# Substitutions in a minibinder against a Bacteroidota Sel1 repeat protein

The binder covers a mostly helical surface of a Sel1 repeat protein from Bacteroidota, together with a connecting loop and the end of the chain. Nonpolar, polar and charged side chains all lie within this area.

Target sequence: MMLAYGNGQGIEQNPEKAFEYALKCANNNDATCMWNVVNCYLTGNGVNADISKFKEWILKLAKLPNPENLALSGNITSARLELANFYKAGEYFEKDNYQSYLWYLIYNEYKVDFSILKQEEVITEIKLLEKSLSKKQIKNASTDAEKLLGRKLNNIDKLYKNSL

Starting sequence of the 85-residue minibinder: MSEKAEKLVKKAARVLREANEKNGGKLTEKQIRLVAIAIVFHYEAGSLGNINPSQIEDTAEALGMTPEQFRELLPAVAEELEKLQ

Computed backbone of the complex, before any changes:
Amino acid sequence: MMLAYGNGQGIEQNPEKAFEYALKCANNNDATCMWNVVNCYLTGNGVNADISKFKEWILKLAKLPNPENLALSGNITSARLELANFYKAGEYFEKDNYQSYLWYLIYNEYKVDFSILKQEEVITEIKLLEKSLSKKQIKNASTDAEKLLGRKLNNIDKLYKNSL
Amino acid sequence: MSEKAEKLVKKAARVLREANEKNGGKLTEKQIRLVAIAIVFHYEAGSLGNINPSQIEDTAEALGMTPEQFRELLPAVAEELEKLQ
């Protein structure tokens, strides 16, 4: 039902109803639905564009726990990487190199999906970003990232390694 | 990784290598293997249709393909993997 309303299958399309279904689904913490809601608020598809809601939902998505089924990780991993890039550039969020760094650490935790093609680029960006941070910030970053998530981070020892 | 998974990865990698060569793609052998692992993982989970669109776009570009061509390649790879079951 949701796909028939939102993706243009057939000659009939109702983006407002597709958004309503995506939102209900996203409120149950479904990462695919959350990704759809994020993009709907950003682009104004089926709902008025709303940057505040876009920011709220991409943060919710990026903070989801890593799924036991790794095939569900791609939207979560992408949200984490986009947050890192948004904070670094000051796009949608106020520029904040430290927040960017925290989101790169979180992205690093779970990078076994298609984002692997970007790992060398990400490692390069992390090293550049660290030049803008104090030694104290770098030392505290994993703890602060864990506070953002409310749990321990994995894979920190692999931060500068191209995984796989 | 299991012997079964390795067979699937080798098969997916072969299809990707051929596509990369045919389309003038930029993937190295290491990257072809990594993409193959991701495809096999999604295939085994039944989630090839749920890959993030920006990841589809990036991978397609690296292979010298459009996103639509890459999306069509995924079920073709899955069909080849089914033959190994």
């Amino acid at each position: 039902m949701m796909l028939a309303y939102g993706n243009g299958q057939g000659i009939e399309q109702n983006p407002e109803k597709a958004f309503e279904y995506a939102l209900k689904c996203a409120n149950n913490n479904d990462a695919t639905c959350m990704w759809n809601v994020v993009n709907c608020y950003l682009t104004g598809n089926g709902v008025n564009a709303d940057i505040s809601k876009f920011k709220e939902w991409i943060l919710k998505l990026a903070k989801l726990p890593n799924p036991e089924n790794l095939a569900l990780s791609g939207n979560i991993t992408s949200a984490r990487l986009e947050l890192a890039n948004f904070y670094k550039a000051g796009e949608y969020f106020e520029k904040d190199n430290y927040q960017s760094y925290l989101w790169y650490l979180i992205y690093n935790e779970y990078k076994v999906d298609f984002s692997i093609l970007k790992q060398e680029e990400v490692i390069t960006e992390i090293k550049l970003l660290e030049k803008s941070l104090s030694k104290k910030q770098i030392k505290n970053a994993s703890t602060d990232a864990e506070k953002l998530l409310g749990r321990k981070l994995n894979n920190i020892d692999k931060l500068y390694k191209n995984s796989l | 990784m299991s012997e079964k998974a390795e067979k699937l990865v080798k098969k997916a990698a072969r299809v990707l290598r051929e596509a990369n060569e045919k389309n003038g793609g930029k993937l190295t052998e290491k990257q072809i293997r990594l993409v193959a692992i991701a495809i096999v993982f999604h295939y085994e989970a039944g989630s090839l249709g749920n890959i993030n669109p920006s990841q589809i776009e990036d991978t397609a570009e690296a292979l010298g393909m459009t996103p639509e061509q890459f999306r069509e390649l995924l079920p073709a790879v899955a069909e080849e993997l089914e033959k190994l079951q």

All structures here are predicted, and every change in binding is a computational model's judgment of them rather than a measurement. Each design is made from the best design so far and compared with it. Target residues are labelled as such, and all others belong to the binder.

## D58E

D58E, in helix 3, is predicted to be harmful. Glutamate keeps the negative charge and adds a carbon of reach. Neither this design nor the starting one can be placed reliably on the target, so contacts cannot explain the difference. The starting design remains the best so far.

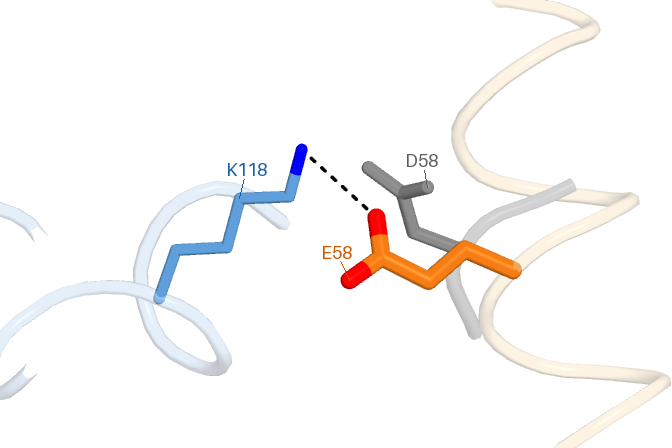
D58E beside target K118, with the old side chain in gray, the new one in orange and the target residue in blue. Throughout, dashed lines are the polar contacts of just the one model drawn; the text follows the consensus of the predictions, so the two can differ.

## L34F and F41R

With L34F and F41R, both in helix 2, computed binding goes up sharply. The binder now takes a well-defined position, with F34 against target I116. R41 lies along target L70 and hydrogen bonds to the backbone of target V112.

Arginine has a nonpolar stem and a tip that donates hydrogen bonds, so it may anchor the helix in a way phenylalanine cannot. This design alone does not separate the two substitutions, and both are carried forward.

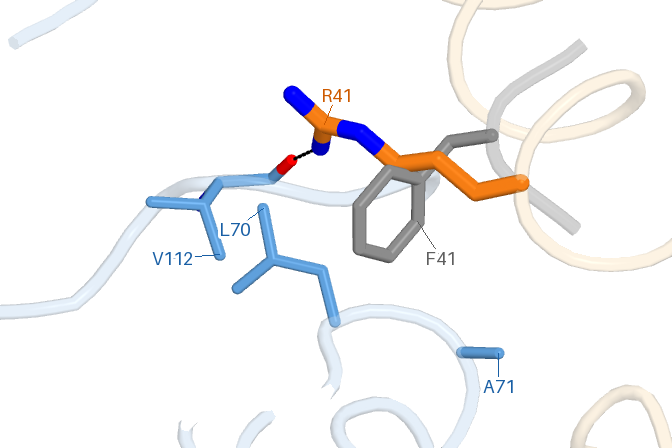
F41R with target L70, A71 and V112.

## V35I and H42F

The design with V35I and H42F in helix 2 is predicted to bind far worse. I35 keeps valine's contacts with target F114 and L117 and adds target I116. F42 touches target A71, as histidine does, and also target F114.

Elsewhere, R41 loses its hydrogen bond to the target V112 backbone, Q55 loses its bond to target D113, and N52 leaves target G74. The extra bulk may push these polar groups out of register, though either substitution could be responsible. Neither is kept.

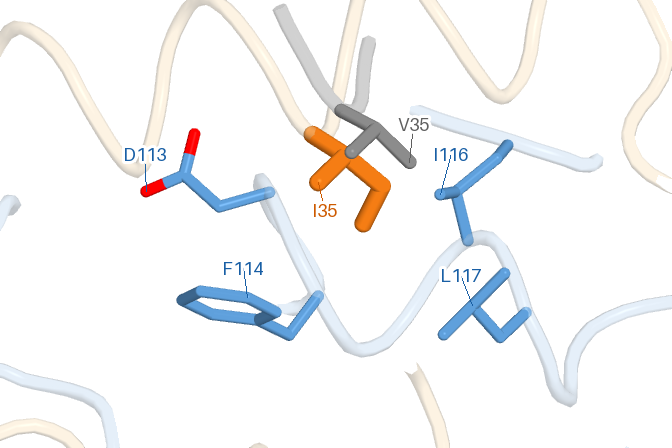
V35I among target D113, F114, I116 and L117.

## Q55N

Predicted binding is much weaker with Q55N in helix 3. Glutamine rests against target G74 and F114 and hydrogen bonds to target T77 and D113. With asparagine, the binder has no dependable placement. The amide is the same but its side chain is a carbon shorter, which suggests that reach matters here. Q55 stays.

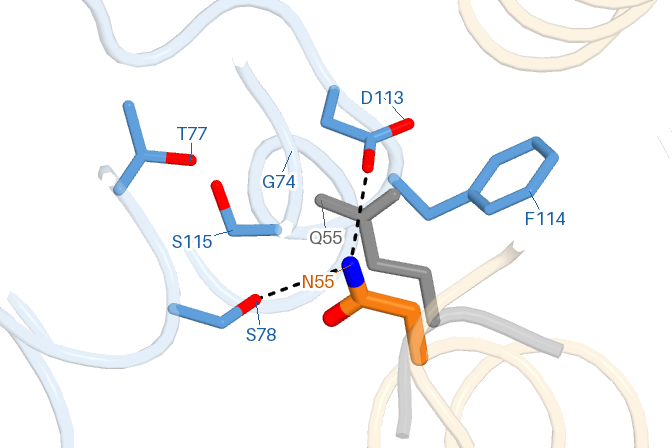
Q55N with target G74, T77, S78, D113, F114 and S115.

## Q55D and T59F

Together, Q55D and T59F in helix 3 are predicted to be very harmful. D55 still touches target F114, but it bonds to the target S115 backbone in place of target T77 and D113. Position 59 moves from target F114 and L117 to target I116 and L117.

The whole binder shifts. R41 gains a salt bridge with target D113, while V35, A38 and I39 all come away from target F114. Losing that nonpolar cluster plausibly outweighs the new contacts, but the cost cannot be assigned to one substitution. Both are dropped.

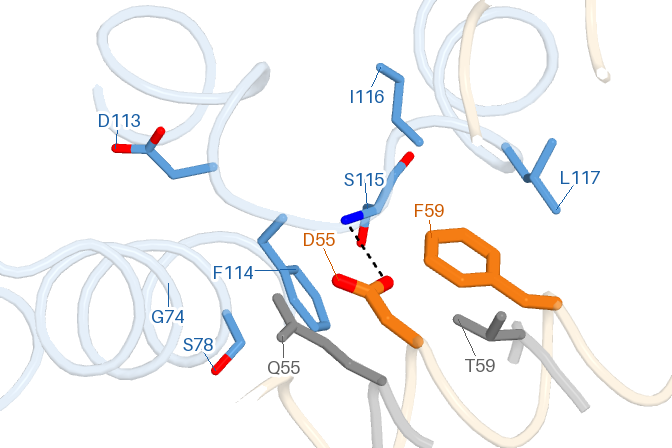
Q55D and T59F with target G74, S78 and D113 through L117.

## K30E and Q55D

Computed binding goes down when K30E in helix 2 accompanies Q55D. Position 30 only grazes the target, at S163 before and N162 after. D55 keeps its contact with target F114 but lacks glutamine's hydrogen bonds, and nearby N52 loses its contact with target N75 and its bond to target S78.

A short, acidic side chain is probably a poor partner for the acidic target D113, although the charge reversal at position 30 may also contribute. The best design so far is unchanged.

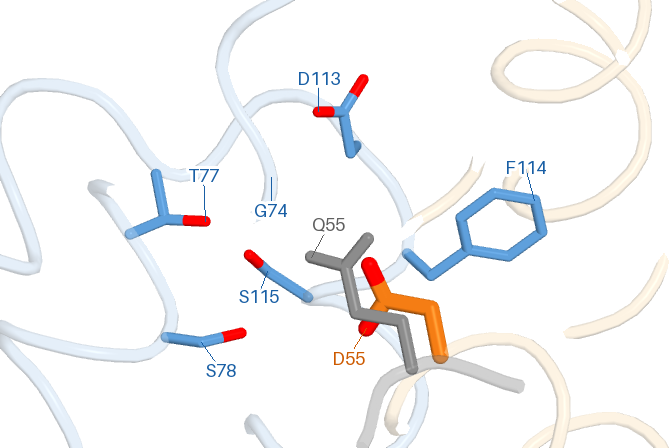
Q55D near target G74, T77, S78, D113, F114 and S115.

## I51Y

I51Y, in the loop between helices 2 and 3, makes predicted binding much weaker. Isoleucine sits against target F114, and with tyrosine the model finds no convincing arrangement of the complex. A long ring ending in a hydroxyl may not fit the space that suits a branched aliphatic side chain. I51 is retained.

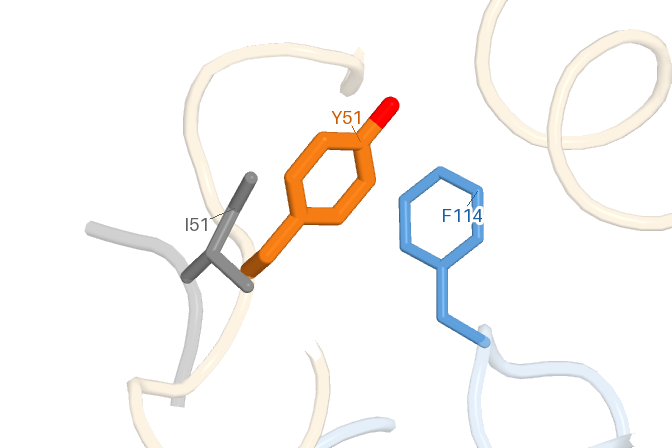
I51Y next to target F114.

## S54R

S54R, in helix 3, is predicted to be helpful. Serine makes only glancing contact with target W35, S78 and E82. Arginine lies against target W35 and S78 and forms a salt bridge with target E82. Its length and charge seem suited to a site where an aromatic ring sits near an acid. S54R joins the best design so far.

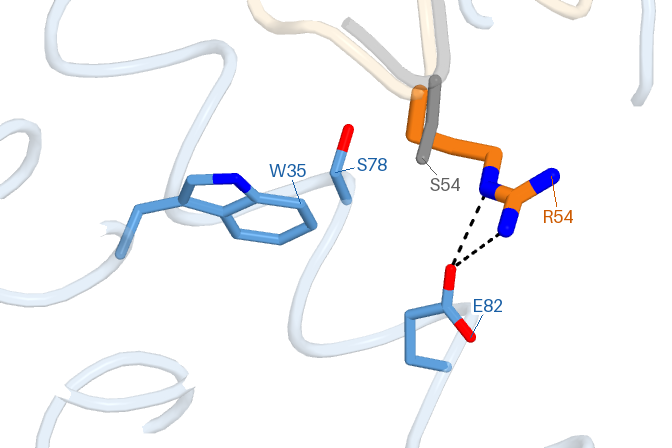
S54R with target W35, S78 and E82.

## H42L and N52I

With H42L in helix 2 and N52I in the following loop, the binder is predicted to bind far worse. In the best design so far, H42 touches target L70, A71 and F114. N52 nestles against target W35, G74 and N75 and hydrogen bonds to target N75 and S78.

The new design cannot be positioned with confidence. Isoleucine's side chain cannot make asparagine's hydrogen bonds, which is one possible cause, and the loss of the histidine ring is another. Neither substitution is kept.

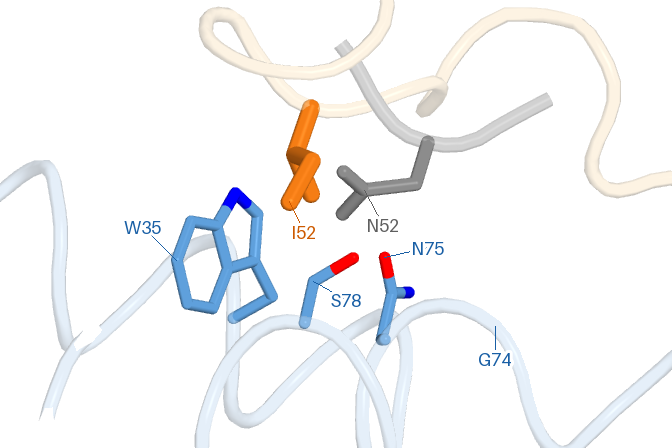
N52I among target W35, G74, N75 and S78.

## R41P

R41P, in helix 2, lowers computed binding. Arginine's contact with target L70 and its bond to the target V112 backbone give way to a proline contact with target T32 as the binder moves. H42 now bonds to target N75 and S47 to target N36, but A38 leaves target D113, and N52 loses its contact with target G74 and its bond to target N75.

Proline cannot donate a hydrogen bond and tends to distort helices, and either property could underlie the move. R41 stays.

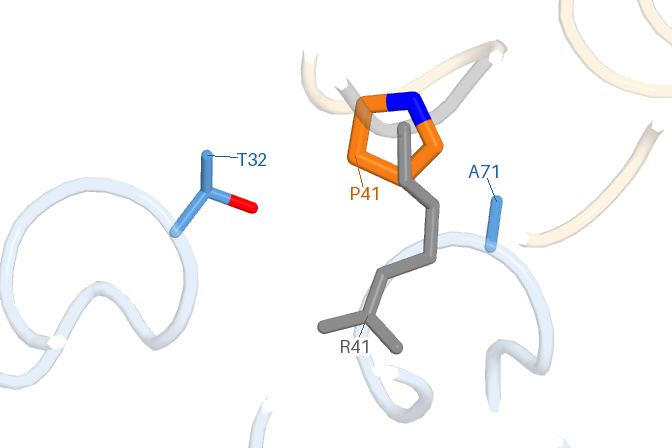
R41P with target T32 and A71, the old binder laid onto the new pose.

## V35A and H42Y

The helix 2 pair V35A and H42Y is predicted to be strongly harmful. Beforehand, V35 contacts target F114 and L117, and H42 contacts target L70, A71 and F114. Afterwards, the binder's position is uncertain. Alanine may leave a gap and tyrosine may crowd its neighbours, but these effects cannot be told apart. Both substitutions are discarded.

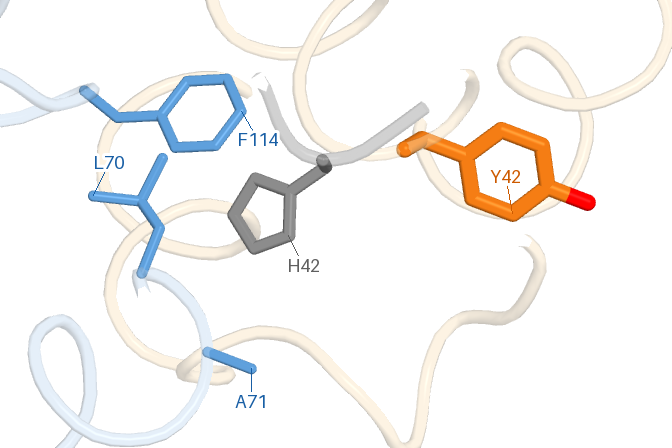
H42Y with target L70, A71 and F114, the variant laid onto the earlier design's pose.

## F34L

F34L restores the starting residue in helix 2, and predicted binding is much stronger. Phenylalanine touches target I116, S163 and L164, whereas leucine touches target I116 and N162. K30 gains a salt bridge with target E120, I37 meets target I116, and R41 adds a hydrogen bond to the target L164 backbone. T59 loses contact with target L117.

The smaller side chain may let helix 2 settle more closely against the end of the target chain. The result also suggests that F41R drives the earlier gain it shares with L34F. F34L is carried forward.

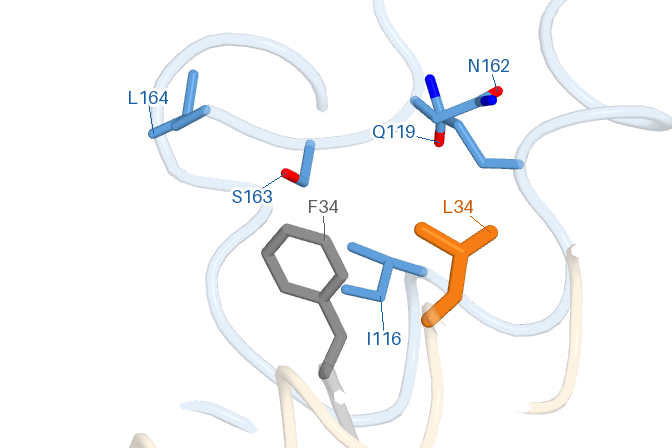
F34L with target I116, Q119, N162, S163 and L164.

## L34M

Computed binding drops steeply with L34M at the same helix 2 position. Methionine touches target I116 and N162 just as leucine does, so the contacts do not explain the loss. Leucine's compact, branched shape may simply fit better than either a flexible chain or an aromatic ring. L34 stays.

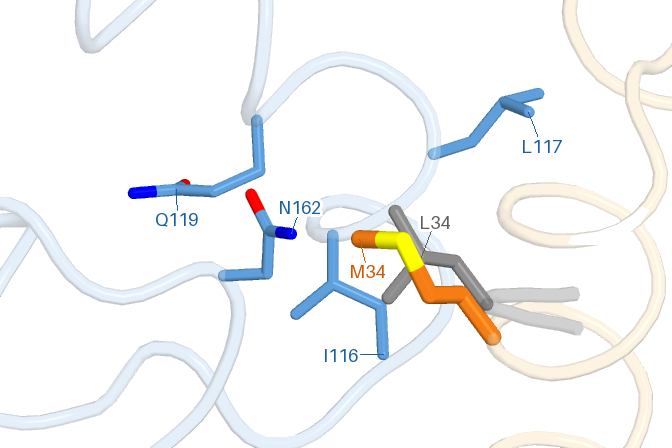
L34M near target I116, L117, Q119 and N162.

## P53Q

P53Q, at the start of helix 3, is predicted to be harmless, leaving computed binding about the same. Proline only brushes target W35 and N75, and glutamine makes no lasting contact, so the position appears to contribute little to the interface. The best design so far keeps P53.

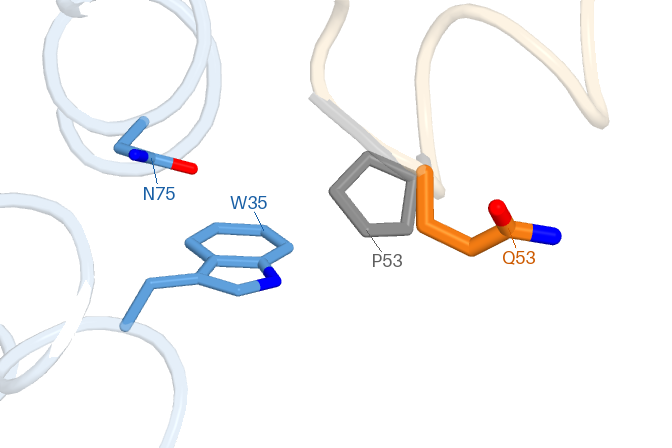
P53Q with target W35 and N75.

## A38V

With A38V in helix 2, the design is predicted to bind much worse. Alanine lies against target D113 and F114, while valine meets target I116 in a shifted complex. New contacts appear, including L27 with target L117 and R54 with target F114. However, L34 loses target N162, V35 loses target F114 and I37 loses target I116.

The helix probably passes too close to the target here to accommodate valine's branch. A38 is retained.

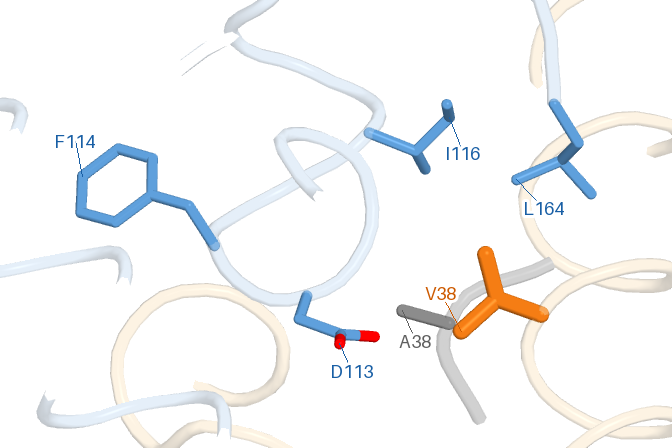
A38V with target D113, F114, I116 and L164.

## N50F and N52Y

Predicted binding is far weaker with the loop substitutions N50F and N52Y. N50 touches target A71, and N52 sits against target W35 and G74 while bonding to target N75 and S78. With the aromatic pair, no reliable binding position emerges. The rings may be too large for the site or may disrupt its hydrogen bonds, and the share of each is unknown. Neither is kept.

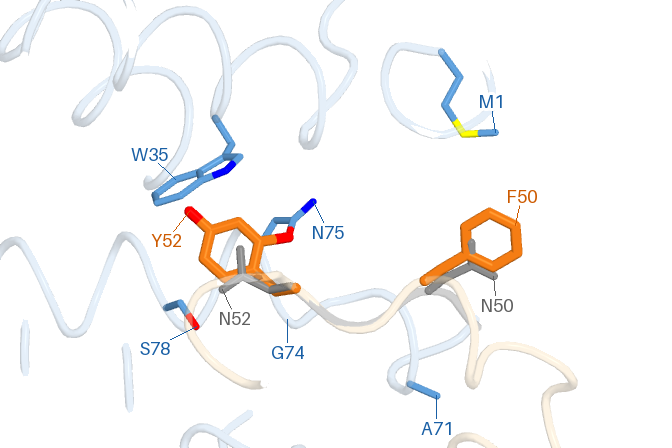
N50F and N52Y with target M1, W35, A71, G74, N75 and S78.

## The final design

The best design overall comes from the F34L step. It differs from the start only by F41R and S54R, is predicted to bind far better, and has a confidently modelled interface.

Final sequence: MSEKAEKLVKKAARVLREANEKNGGKLTEKQIRLVAIAIVRHYEAGSLGNINPRQIEDTAEALGMTPEQFRELLPAVAEELEKLQ

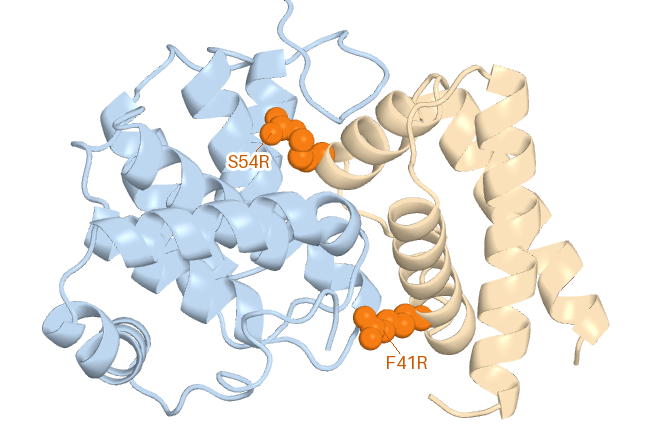
The whole final complex, with the target in pale blue, the binder in pale orange and the side chains that differ from the start as orange spheres.

## What this target wants from a binder

The predictions favor a closely fitted nonpolar surface around target F114, I116 and L117. V35, A38, I39, H42, I51 and F70 gather around target F114, while L34 and I37 cover target I116. Single substitutions support leucine at 34 over phenylalanine or methionine, alanine at 38 over valine, and isoleucine at 51 over tyrosine.

Around that core, the predictions favor long polar side chains. Arginine at 41 reaches the backbone of target V112 and L164, arginine at 54 pairs with target E82 beside target W35, and glutamine at 55 bonds to target T77, S78 and D113. K30 and D58 add salt bridges with target E120 and K118, respectively, though their individual value is less clear. V35, H42 and N52 also look worth keeping, on the evidence of paired substitutions only.

The predictions disfavor extra bulk in the core or the loop before helix 3, a shorter side chain at 55, and proline at 41. Position 53 tolerates glutamine. A new contact is not enough by itself, since several designs gain one, lose established contacts elsewhere and are predicted to bind worse.